The target is a DUF4189 domain-containing protein from Pseudomonadota.

Target sequence: METRWGAIATDKESGKVGIFGDMTTRRKAETGAIAQCQRKGGADCKLQLTYYNQCGVLAWGSGKMSTASAPTLEEASELALNECERVGKDCEIFFSDCSYAKKVR

Starting antibody Fv, numbered sequentially along each chain: VH: EVQLVESGGGLVKPGGSLKLSCAASGFTFSLYHMSWVRQTPEKRLEWVAMIRRRKGKTYYPDSVKGRFTISRDNAKNTLYLQMSSLRSEDTAMYYCARQQRIRGFGYWGQGTLVTVSA VL: DIQMTQSPASQSASLGESVTITCLASQTIGKYLAWYQQKPGKSPQLLIYAADNLADGVPSRFSGSGSGTKFSFKISSLQAEDFVSYYCQQSYSGISTFGGGTKLEIK

The predicted pose of the binder on its target:
């Protein structure tokens, strides 16, 4: 089983998001997420979450963004929503990705 | 992949009742708001019901309030629309849709046709 | 309820041209405005969300802009498959509303 990486980058002012998963290295995931956020028009894209062999979720509500990672999409989603609700309201899942380890064959 | 499949449409007389179902897969159903949206024969799109995630609060436009009831069974990944006191103007293609404030309706089913005529 | 006024109701254009469709909201909705494409016999498909974000897999010839009450949707370099119907939708309130639609016809 080979490790797969994912990352989430955001520009909180514009709300632009980059999410980049299934990468073989941390750097590719992080660089890809920032580049995607910038390509969508983010002026100040910053890395918010990096994860491997699991799922990453971005939740958004009332101008607040929260991220979380966990072994399952359901768990990551619950964690992201709960954090978003702690600092904001009307939270919902905005982006998600699962970057699980892959068999090499 | 996200899939939404509606069923339960058909021909009904005015004043009748019908219950629509929407089977959801490919996502954690309980964590998303869900809606029914209908398209009239004149091709107008009308939102007709929304239920918030989990054990969510329900919302309806005045045109169907008191006649339609949206519900969800999170254990079965199924959304429902109970329609009663049906009128000819309720004739439409009924779509199940996953709703988000930021994205609007990102995923739609293929629809189920409801025809209300004498 | 928030009324969405979409114009034009129909538009003729030639391949390779550009078209612009407008939606006006009866009150400010920030950037909570989505655009949909609907091909005959199919369900609507999200193209643009939050006024100016392309949904995944949507060609870059589609774009959106605006905030507050006035929103625009543009198709550059029209392709044959683009001559279908388009709708705007406000996602600001729990009582969601749609524009009346625009049918795009080949000249």
């Amino acid at each position: 089983m080979e490790t797969r990486w994912g990352a989430i980058a955001t520009d909180k002012e514009s709300g632009k998001v980059g999410i980049f998963g299934d990468m073989t290295t941390r750097r590719k995931a992080e660089t890809g997420a920032i580049a995607q956020c910038q390509r969508k028009g983010g002026a100040d894209c910053k890395l918010q979450l990096t994860y491997y062999n699991q799922c990453g979720v971005l939740a958004w509500g009332s101008g607040k963004m929260s991220t979380a990672s966990a072994p399952t999409l359901e768990e990551a989603s619950e964690l992201a929503l709960n954090e978003c609700e702690r600092v904001g309201k009307d939270c919902e899942i905005f982006f998600s990705d699962c970057s699980y380890a892959k068999k090499v064959r | 992949e996200v899939q939404l499949v509606e069923s339960g449409g058909g021909l009904v007389k005015p004043g009748g009742s019908l219950k629509l179902s929407c089977a959801a897969s490919g996502f954690t159903f309980s964590l998303y708001h869900m809606s029914w949206v209908r398209q009239t024969p004149e091709k107008r799109l009308e939102w007709v019901a929304m239920i918030r995630r989990r054990k969510g609060k329900t919302y309806y436009p005045d045109s169907v309030k008191g006649r339609f009831t949206i519900s969800r069974d999170n254990a079965k990944n199924t959304l429902y629309l109970q329609m009663s006191s049906l009128r000819s103007e309720d004739t439409a293609m009924y779509y199940c849709a996953r709703q988000q404030r930021i994205r609007g309706f990102g995923y739609w089913g293929q629809g189920t046709l409801v025809t209300v005529s004498a | 309820d928030i009324q969405m006024t979409q114009s034009p109701a129909s538009q003729s254009a030639s391949l390779g041209e550009s078209v612009t469709i407008t939606c006006l909201a009866s009150q400010t909705i920030g950037k909570y405005l989505a655009w949909y494409q609907q091909k005959p016999g199919k369900s609507p498909q999200l193209l643009i969300y939050a006024a100016d974000n392309l949904a995944d897999g949507v060609p870059s010839r589609f774009s959106g802009s605006g905030s507050g009450t006035k929103f625009s949707f543009k198709i550059s370099s029209l392709q044959a498959e683009d001559f279908v119907s388009y709708y705007c939708q406000q996602s600001y309130s729990g009582i969601s509303t749609f524009g009346g639609g625009t049918k795009l016809e080949i000249k």

Every structure and binding effect described here is a computer prediction, not a measurement.

The first variant pairs VH Thr28Arg in CDR-H1 with VH Arg54Thr in CDR-H2, and the predicted effect is strongly negative. VH Arg28 rests against target Glu74, as threonine did, and adds a salt bridge to it, while VH Thr54 gives up the bridge to target Glu78. Trading one ion pair for another on this acidic helix does not break even, though either swap could be responsible. The starting design remains the baseline.

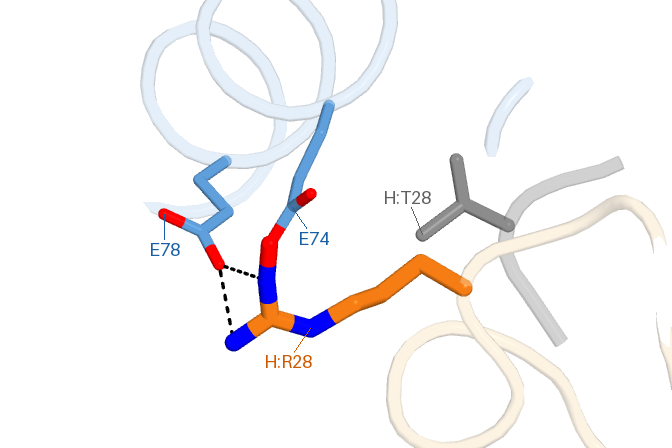
VH Thr28Arg near target Glu74 and Glu78, with the old side chain gray, the new one orange and target residues blue. Only one of the repeated predictions is pictured each time, with dashes for its possible hydrogen bonds; only those that persist from model to model count as bonds in the text.

Combining VH Arg52Lys and Arg54Gln in CDR-H2 has a neutral predicted effect, and neither is kept. Lysine preserves the salt bridge to target Asp90. Glutamine loses the one to target Glu78, which VH Leu31 now touches. That bridge therefore looks dispensable here, and its loss may not explain the first result.

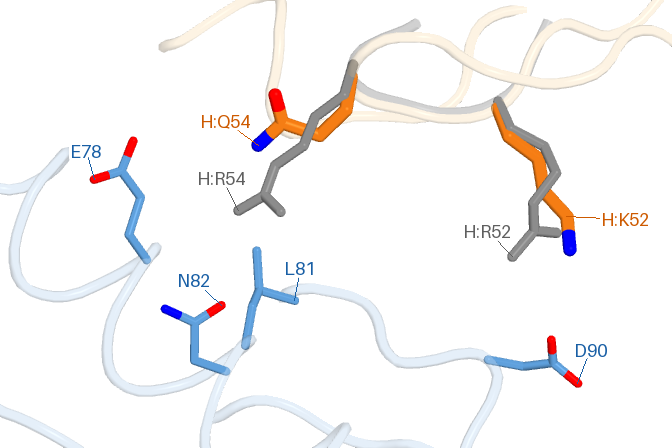
VH Arg52Lys and Arg54Gln with target Glu78, Leu81, Asn82 and Asp90.

For VH Thr28Leu alone, the predicted effect is positive. Threonine reaches only target Glu74, whereas leucine also meets the neighboring Leu73. The larger nonpolar side chain probably helps by burying more hydrophobic surface on the helix. This variant becomes the baseline.

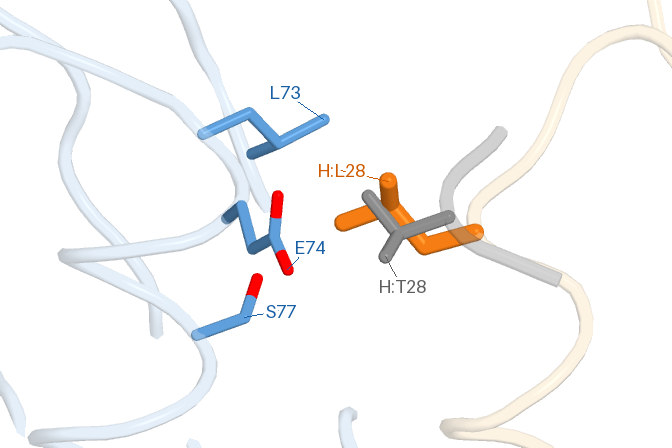
VH Thr28Leu beside target Leu73, Glu74 and Ser77.

VH Tyr32Phe in CDR-H1 comes out neutral in the prediction, so tyrosine stays. Both rings lie against target Ile93, suggesting that the hydroxyl adds little.

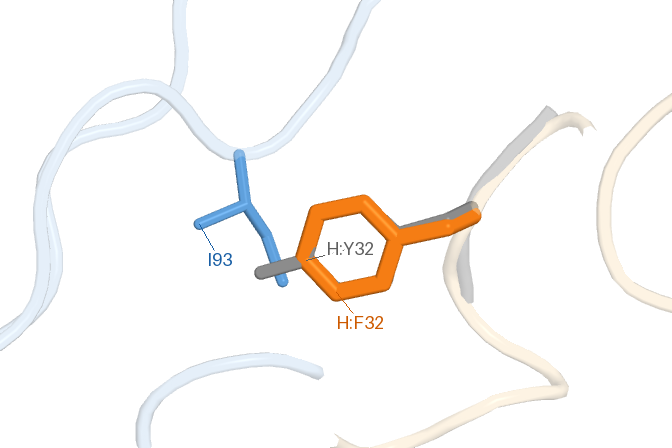
VH Tyr32Phe with target Ile93.

At the same position, VH Tyr32Leu has a negative predicted effect. Leucine makes no lasting contact with target Ile93. Since phenylalanine is tolerated, the site seems to need the reach and flat face of an aromatic ring.

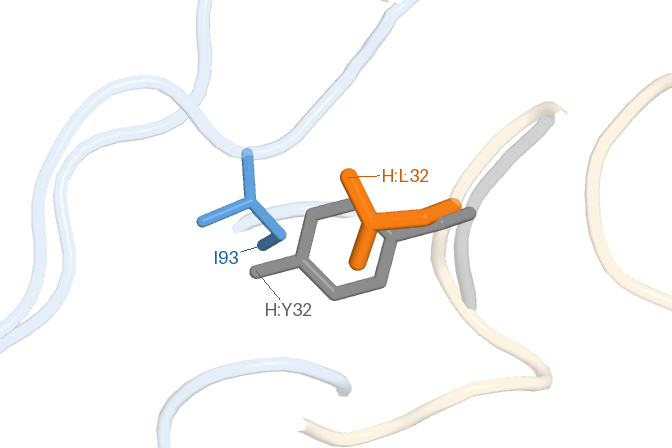
VH Tyr32Leu with target Ile93.

With VH Arg53Trp in CDR-H2, the predicted effect is strongly negative. Tryptophan retains arginine's packing against target Leu81 and its hydrogen bond to the Cys91 backbone, but cannot form the salt bridge to target Glu85. The missing charge is a likely cause, although the bulky indole may also fit poorly.

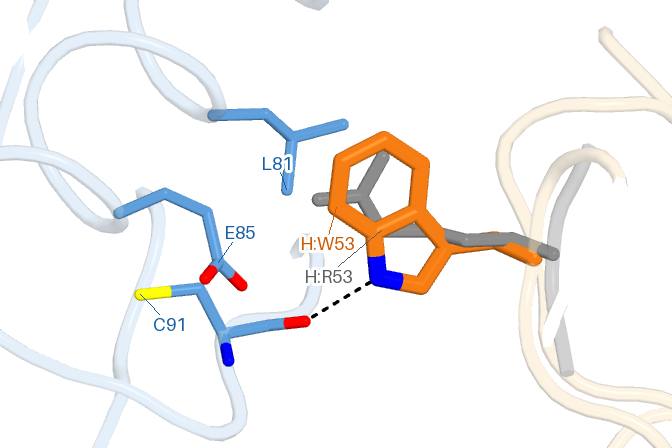
VH Arg53Trp among target Leu81, Glu85 and Cys91.

The CDR-H1 swap VH Leu31Ser also has a large negative predicted effect. Leucine spans target Leu81 on the helix and Ile93 on the strand, while serine only grazes Ile93. VH Arg52 loses its salt bridge to target Asp90 as well. A small polar residue probably leaves this hydrophobic patch uncovered and may unsettle nearby contacts.

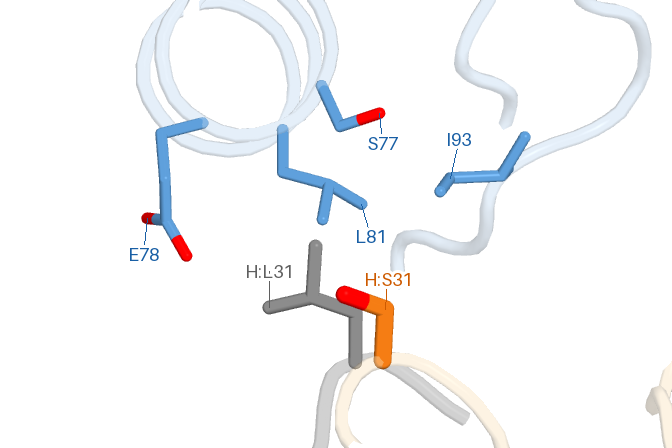
VH Leu31Ser with target Ser77, Glu78, Leu81 and Ile93.

In CDR-H3, VH Arg101Ile and Arg103Leu together give a negative predicted effect. VH Ile101 keeps the backbone hydrogen bond to target Glu92 and adds packing there, which VH Gln100 loses. VH Leu103 still touches target Phe94, but lacks arginine's hydrogen bond to that residue's backbone and its contact with target Phe95. Those losses could explain the result, as could removing two positive charges.

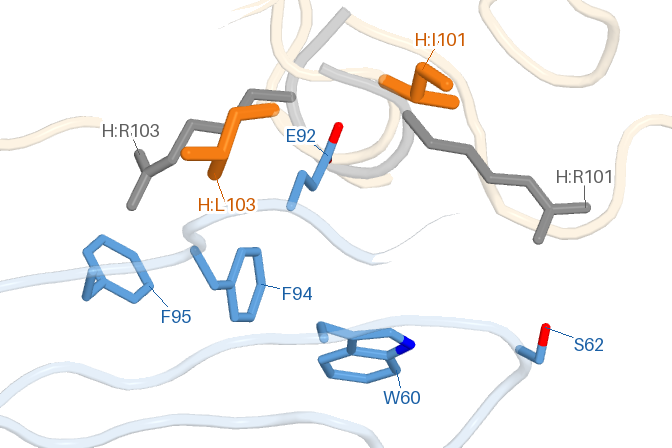
VH Arg101Ile and Arg103Leu with target Trp60, Ser62, Glu92, Phe94 and Phe95.

The next variant carries VH Gln100Asn and Arg103Phe, and its predicted effect is negative. The shorter asparagine still hydrogen-bonds to the target Ile93 backbone but withdraws from target Glu92, where VH His33 now packs. Phenylalanine keeps contact with target Phe94 and Phe95, yet cannot hydrogen-bond to the Phe94 backbone. Elsewhere, VH Ile102 loses its backbone bond to target Glu92, and VL Tyr49 leaves target Phe94. Aromatic packing may not replace arginine's polar contact, but the swaps are not separated here.

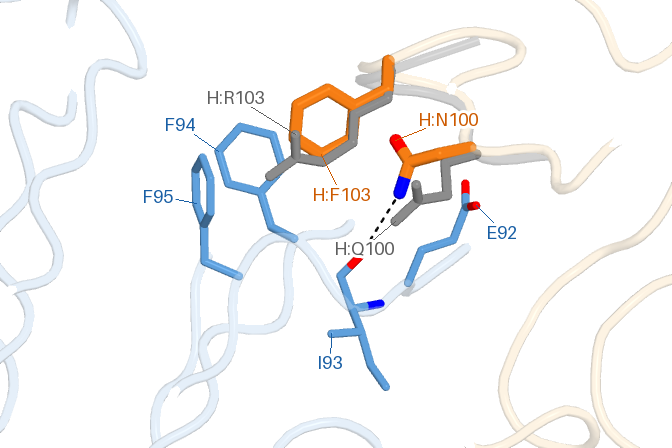
VH Gln100Asn and Arg103Phe along target Glu92, Ile93, Phe94 and Phe95.

Two tyrosines, introduced by VH Arg52Tyr and Gln100Tyr, produce a negative predicted effect. VH Tyr52 leans on target Asp90 without the former salt bridge. VH Tyr100 lies against target Glu92 and Ile93 but drops the hydrogen bond to the Ile93 backbone. Both exchange a polar interaction for simple packing, which probably serves a carboxylate and an exposed backbone less well.

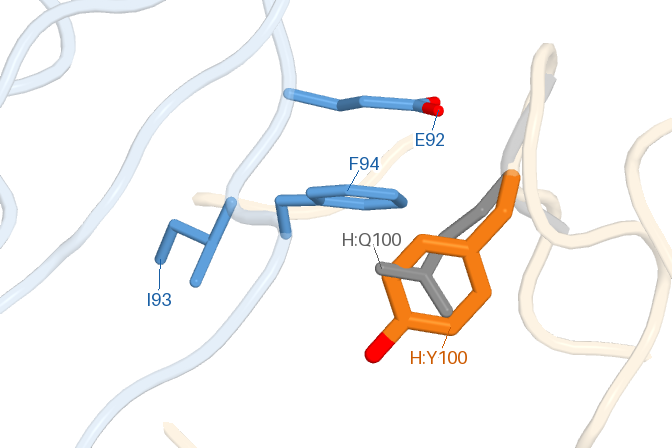
VH Gln100Tyr with target Glu92, Ile93 and Phe94.

When VH Arg53His is paired with VH Ile102Val, the predicted effect is negative. Histidine holds the bond to the target Cys91 backbone but loses target Leu81 and Glu85. Valine, one carbon smaller than isoleucine, keeps target Glu92 and Phe94 but no longer reaches Trp60. The bridge from VH Arg52 to target Asp90 also disappears. New contacts from VH Arg54 to target Leu81 and Asn82 apparently fail to compensate.

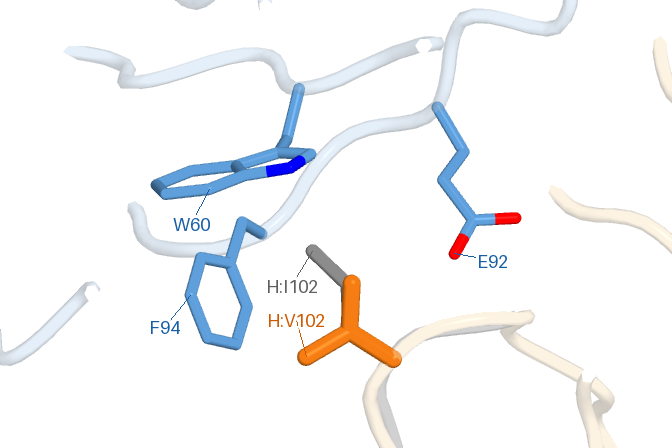
VH Ile102Val with target Trp60, Glu92 and Phe94.

On its own, VH Arg101His has a strongly negative predicted effect. Both residues make the same backbone hydrogen bond to target Glu92, so the contacts do not explain the drop. Arginine may support the loop's shape or offer longer-range attraction to this acidic surface.

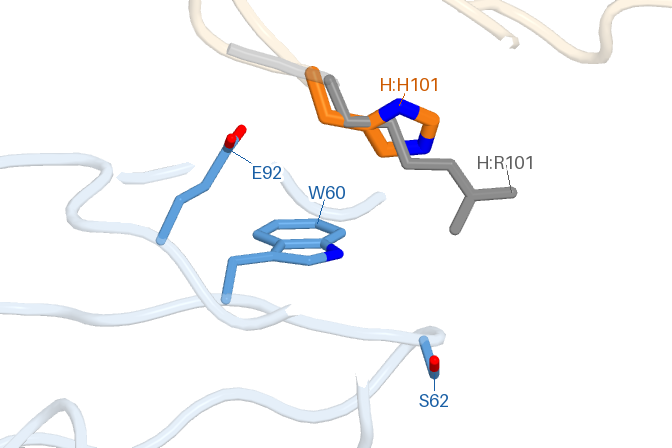
VH Arg101His near target Trp60, Ser62 and Glu92.

For VH Leu31Gly with VH Ile102Leu, the predicted effect is large and negative. Glycine only brushes target Leu81 and Ile93. VH Leu102 retains target Phe94 but loses Trp60 and the backbone bond to Glu92. Other contacts shift: VH Leu28 moves from target Leu73 to Ser77, VH Arg54 switches from target Glu78 to Glu85, and VL Asp56 gains a salt bridge to target Lys40. The result resembles VH Leu31Ser and fits a need for bulk there, though the second swap may contribute.

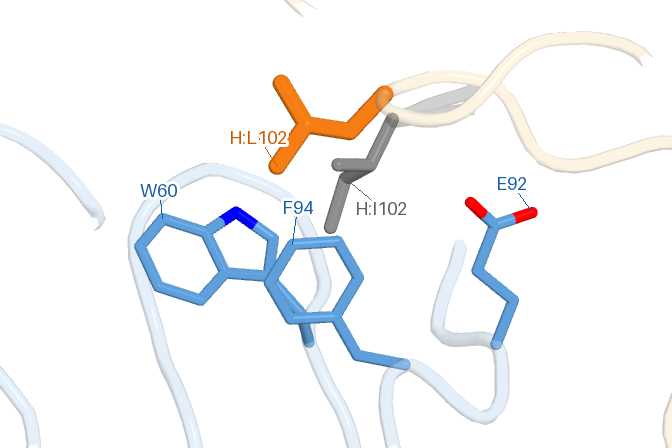
VH Ile102Leu with target Trp60, Glu92 and Phe94.

Two asparagines, introduced by VH His33Asn in CDR-H1 and VH Gln100Asn, produce a positive predicted effect. Where histidine hardly reaches target Glu92, VH Asn33 sits against it and forms a hydrogen bond. VH Asn100 releases that glutamate while keeping its bond to the target Ile93 backbone. As in the earlier variant with VH Asn100, VH Ile102 loses its backbone bond to target Glu92 and VL Tyr49 loses target Phe94. The new hydrogen bond is a plausible source of the gain, perhaps with the shorter VH Asn100 making room, but neither swap is tested alone. Both join VH Leu28 in the baseline.

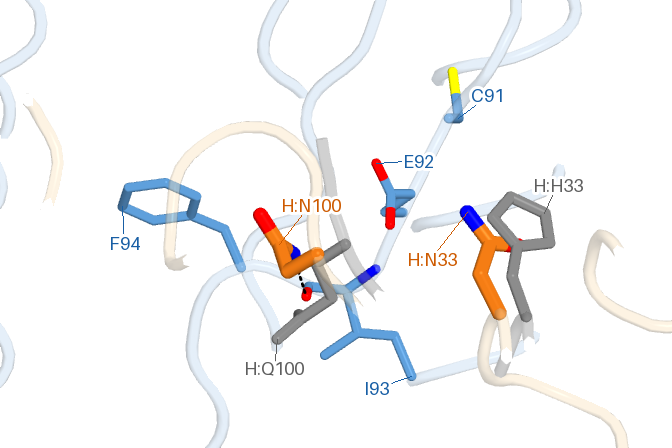
VH His33Asn and Gln100Asn with target Cys91, Glu92, Ile93 and Phe94.

Against this baseline, VH Arg52Lys plus Arg103Phe has a negative predicted effect. Lysine keeps the salt bridge to target Asp90 without arginine's packing. Phenylalanine again touches target Phe94 and Phe95 but forfeits the bond to the Phe94 backbone. VH Asn33 stops packing against target Glu92, while VL Tyr49 and VL Asn53 gain packing with target Phe94 and Lys16, respectively. Because the lysine appeared earlier in a neutral variant, suspicion falls more on VH Phe103.

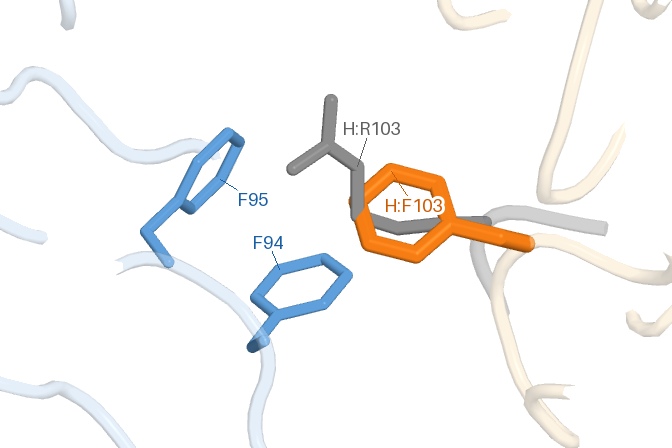
VH Arg103Phe beside target Phe94 and Phe95.

Pairing VH Ile102Trp with VL Asn53Gln in CDR-L2 gives a negative predicted effect. Despite its size, tryptophan contacts only target Phe94 and misses Trp60. Glutamine replaces the hydrogen bond to target Lys16 with packing, and bonds to the target Ser14 backbone instead. Either change could matter, but valine, leucine and tryptophan all lose target Trp60, hinting that isoleucine's particular shape suits this site.

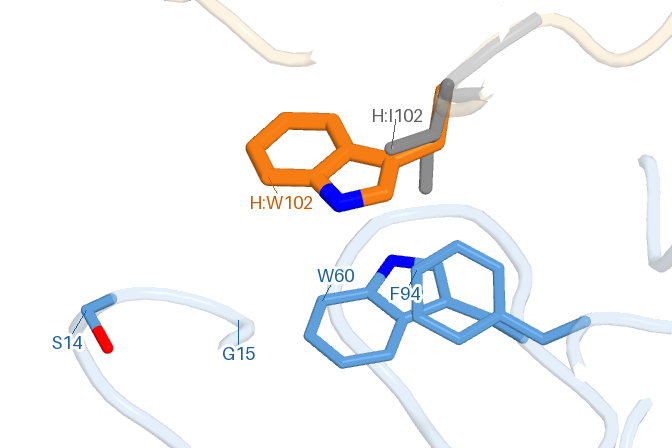
VH Ile102Trp with target Ser14, Gly15, Trp60 and Phe94.

The best design carries VH Thr28Leu, His33Asn and Gln100Asn. Their combined predicted effect relative to the start is strongly positive, and the interface is modelled with confidence.

Final sequence: VH: EVQLVESGGGLVKPGGSLKLSCAASGFLFSLYNMSWVRQTPEKRLEWVAMIRRRKGKTYYPDSVKGRFTISRDNAKNTLYLQMSSLRSEDTAMYYCARQNRIRGFGYWGQGTLVTVSA VL: DIQMTQSPASQSASLGESVTITCLASQTIGKYLAWYQQKPGKSPQLLIYAADNLADGVPSRFSGSGSGTKFSFKISSLQAEDFVSYYCQQSYSGISTFGGGTKLEIK

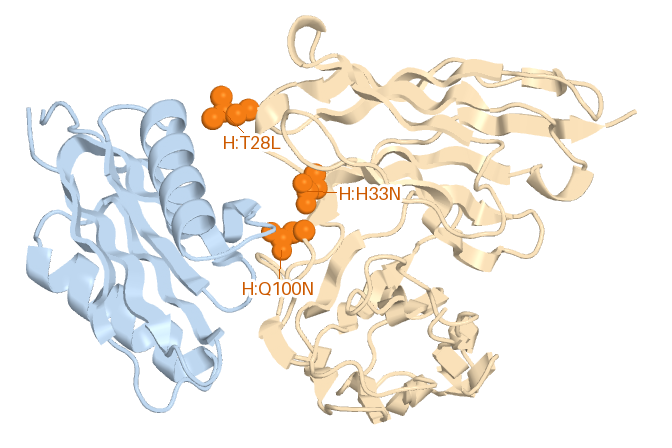
The whole final complex, with the target pale blue, the binder pale orange and the changed side chains as orange spheres.

The predictions favor a binder that covers this target's hydrophobic patches while pairing with its acidic side chains and exposed backbone. Single swaps support leucine at VH 28 for target Leu73, leucine at VH 31 for target Leu81 and Ile93, and an aromatic ring at VH 32. They also support arginine at VH 53, facing target Glu85, and at VH 101, for less clear reasons.

Paired swaps more tentatively favor asparagines at VH 33 and VH 100 for target Glu92 and the Ile93 backbone, a positive charge at VH 52 for target Asp90, isoleucine at VH 102 for target Trp60 and Phe94, and arginine at VH 103 for target Phe94 and Phe95. The predictions argue against shrinking VH 31, losing the ring at VH 32, or trading these salt bridges and hydrogen bonds for hydrophobic bulk.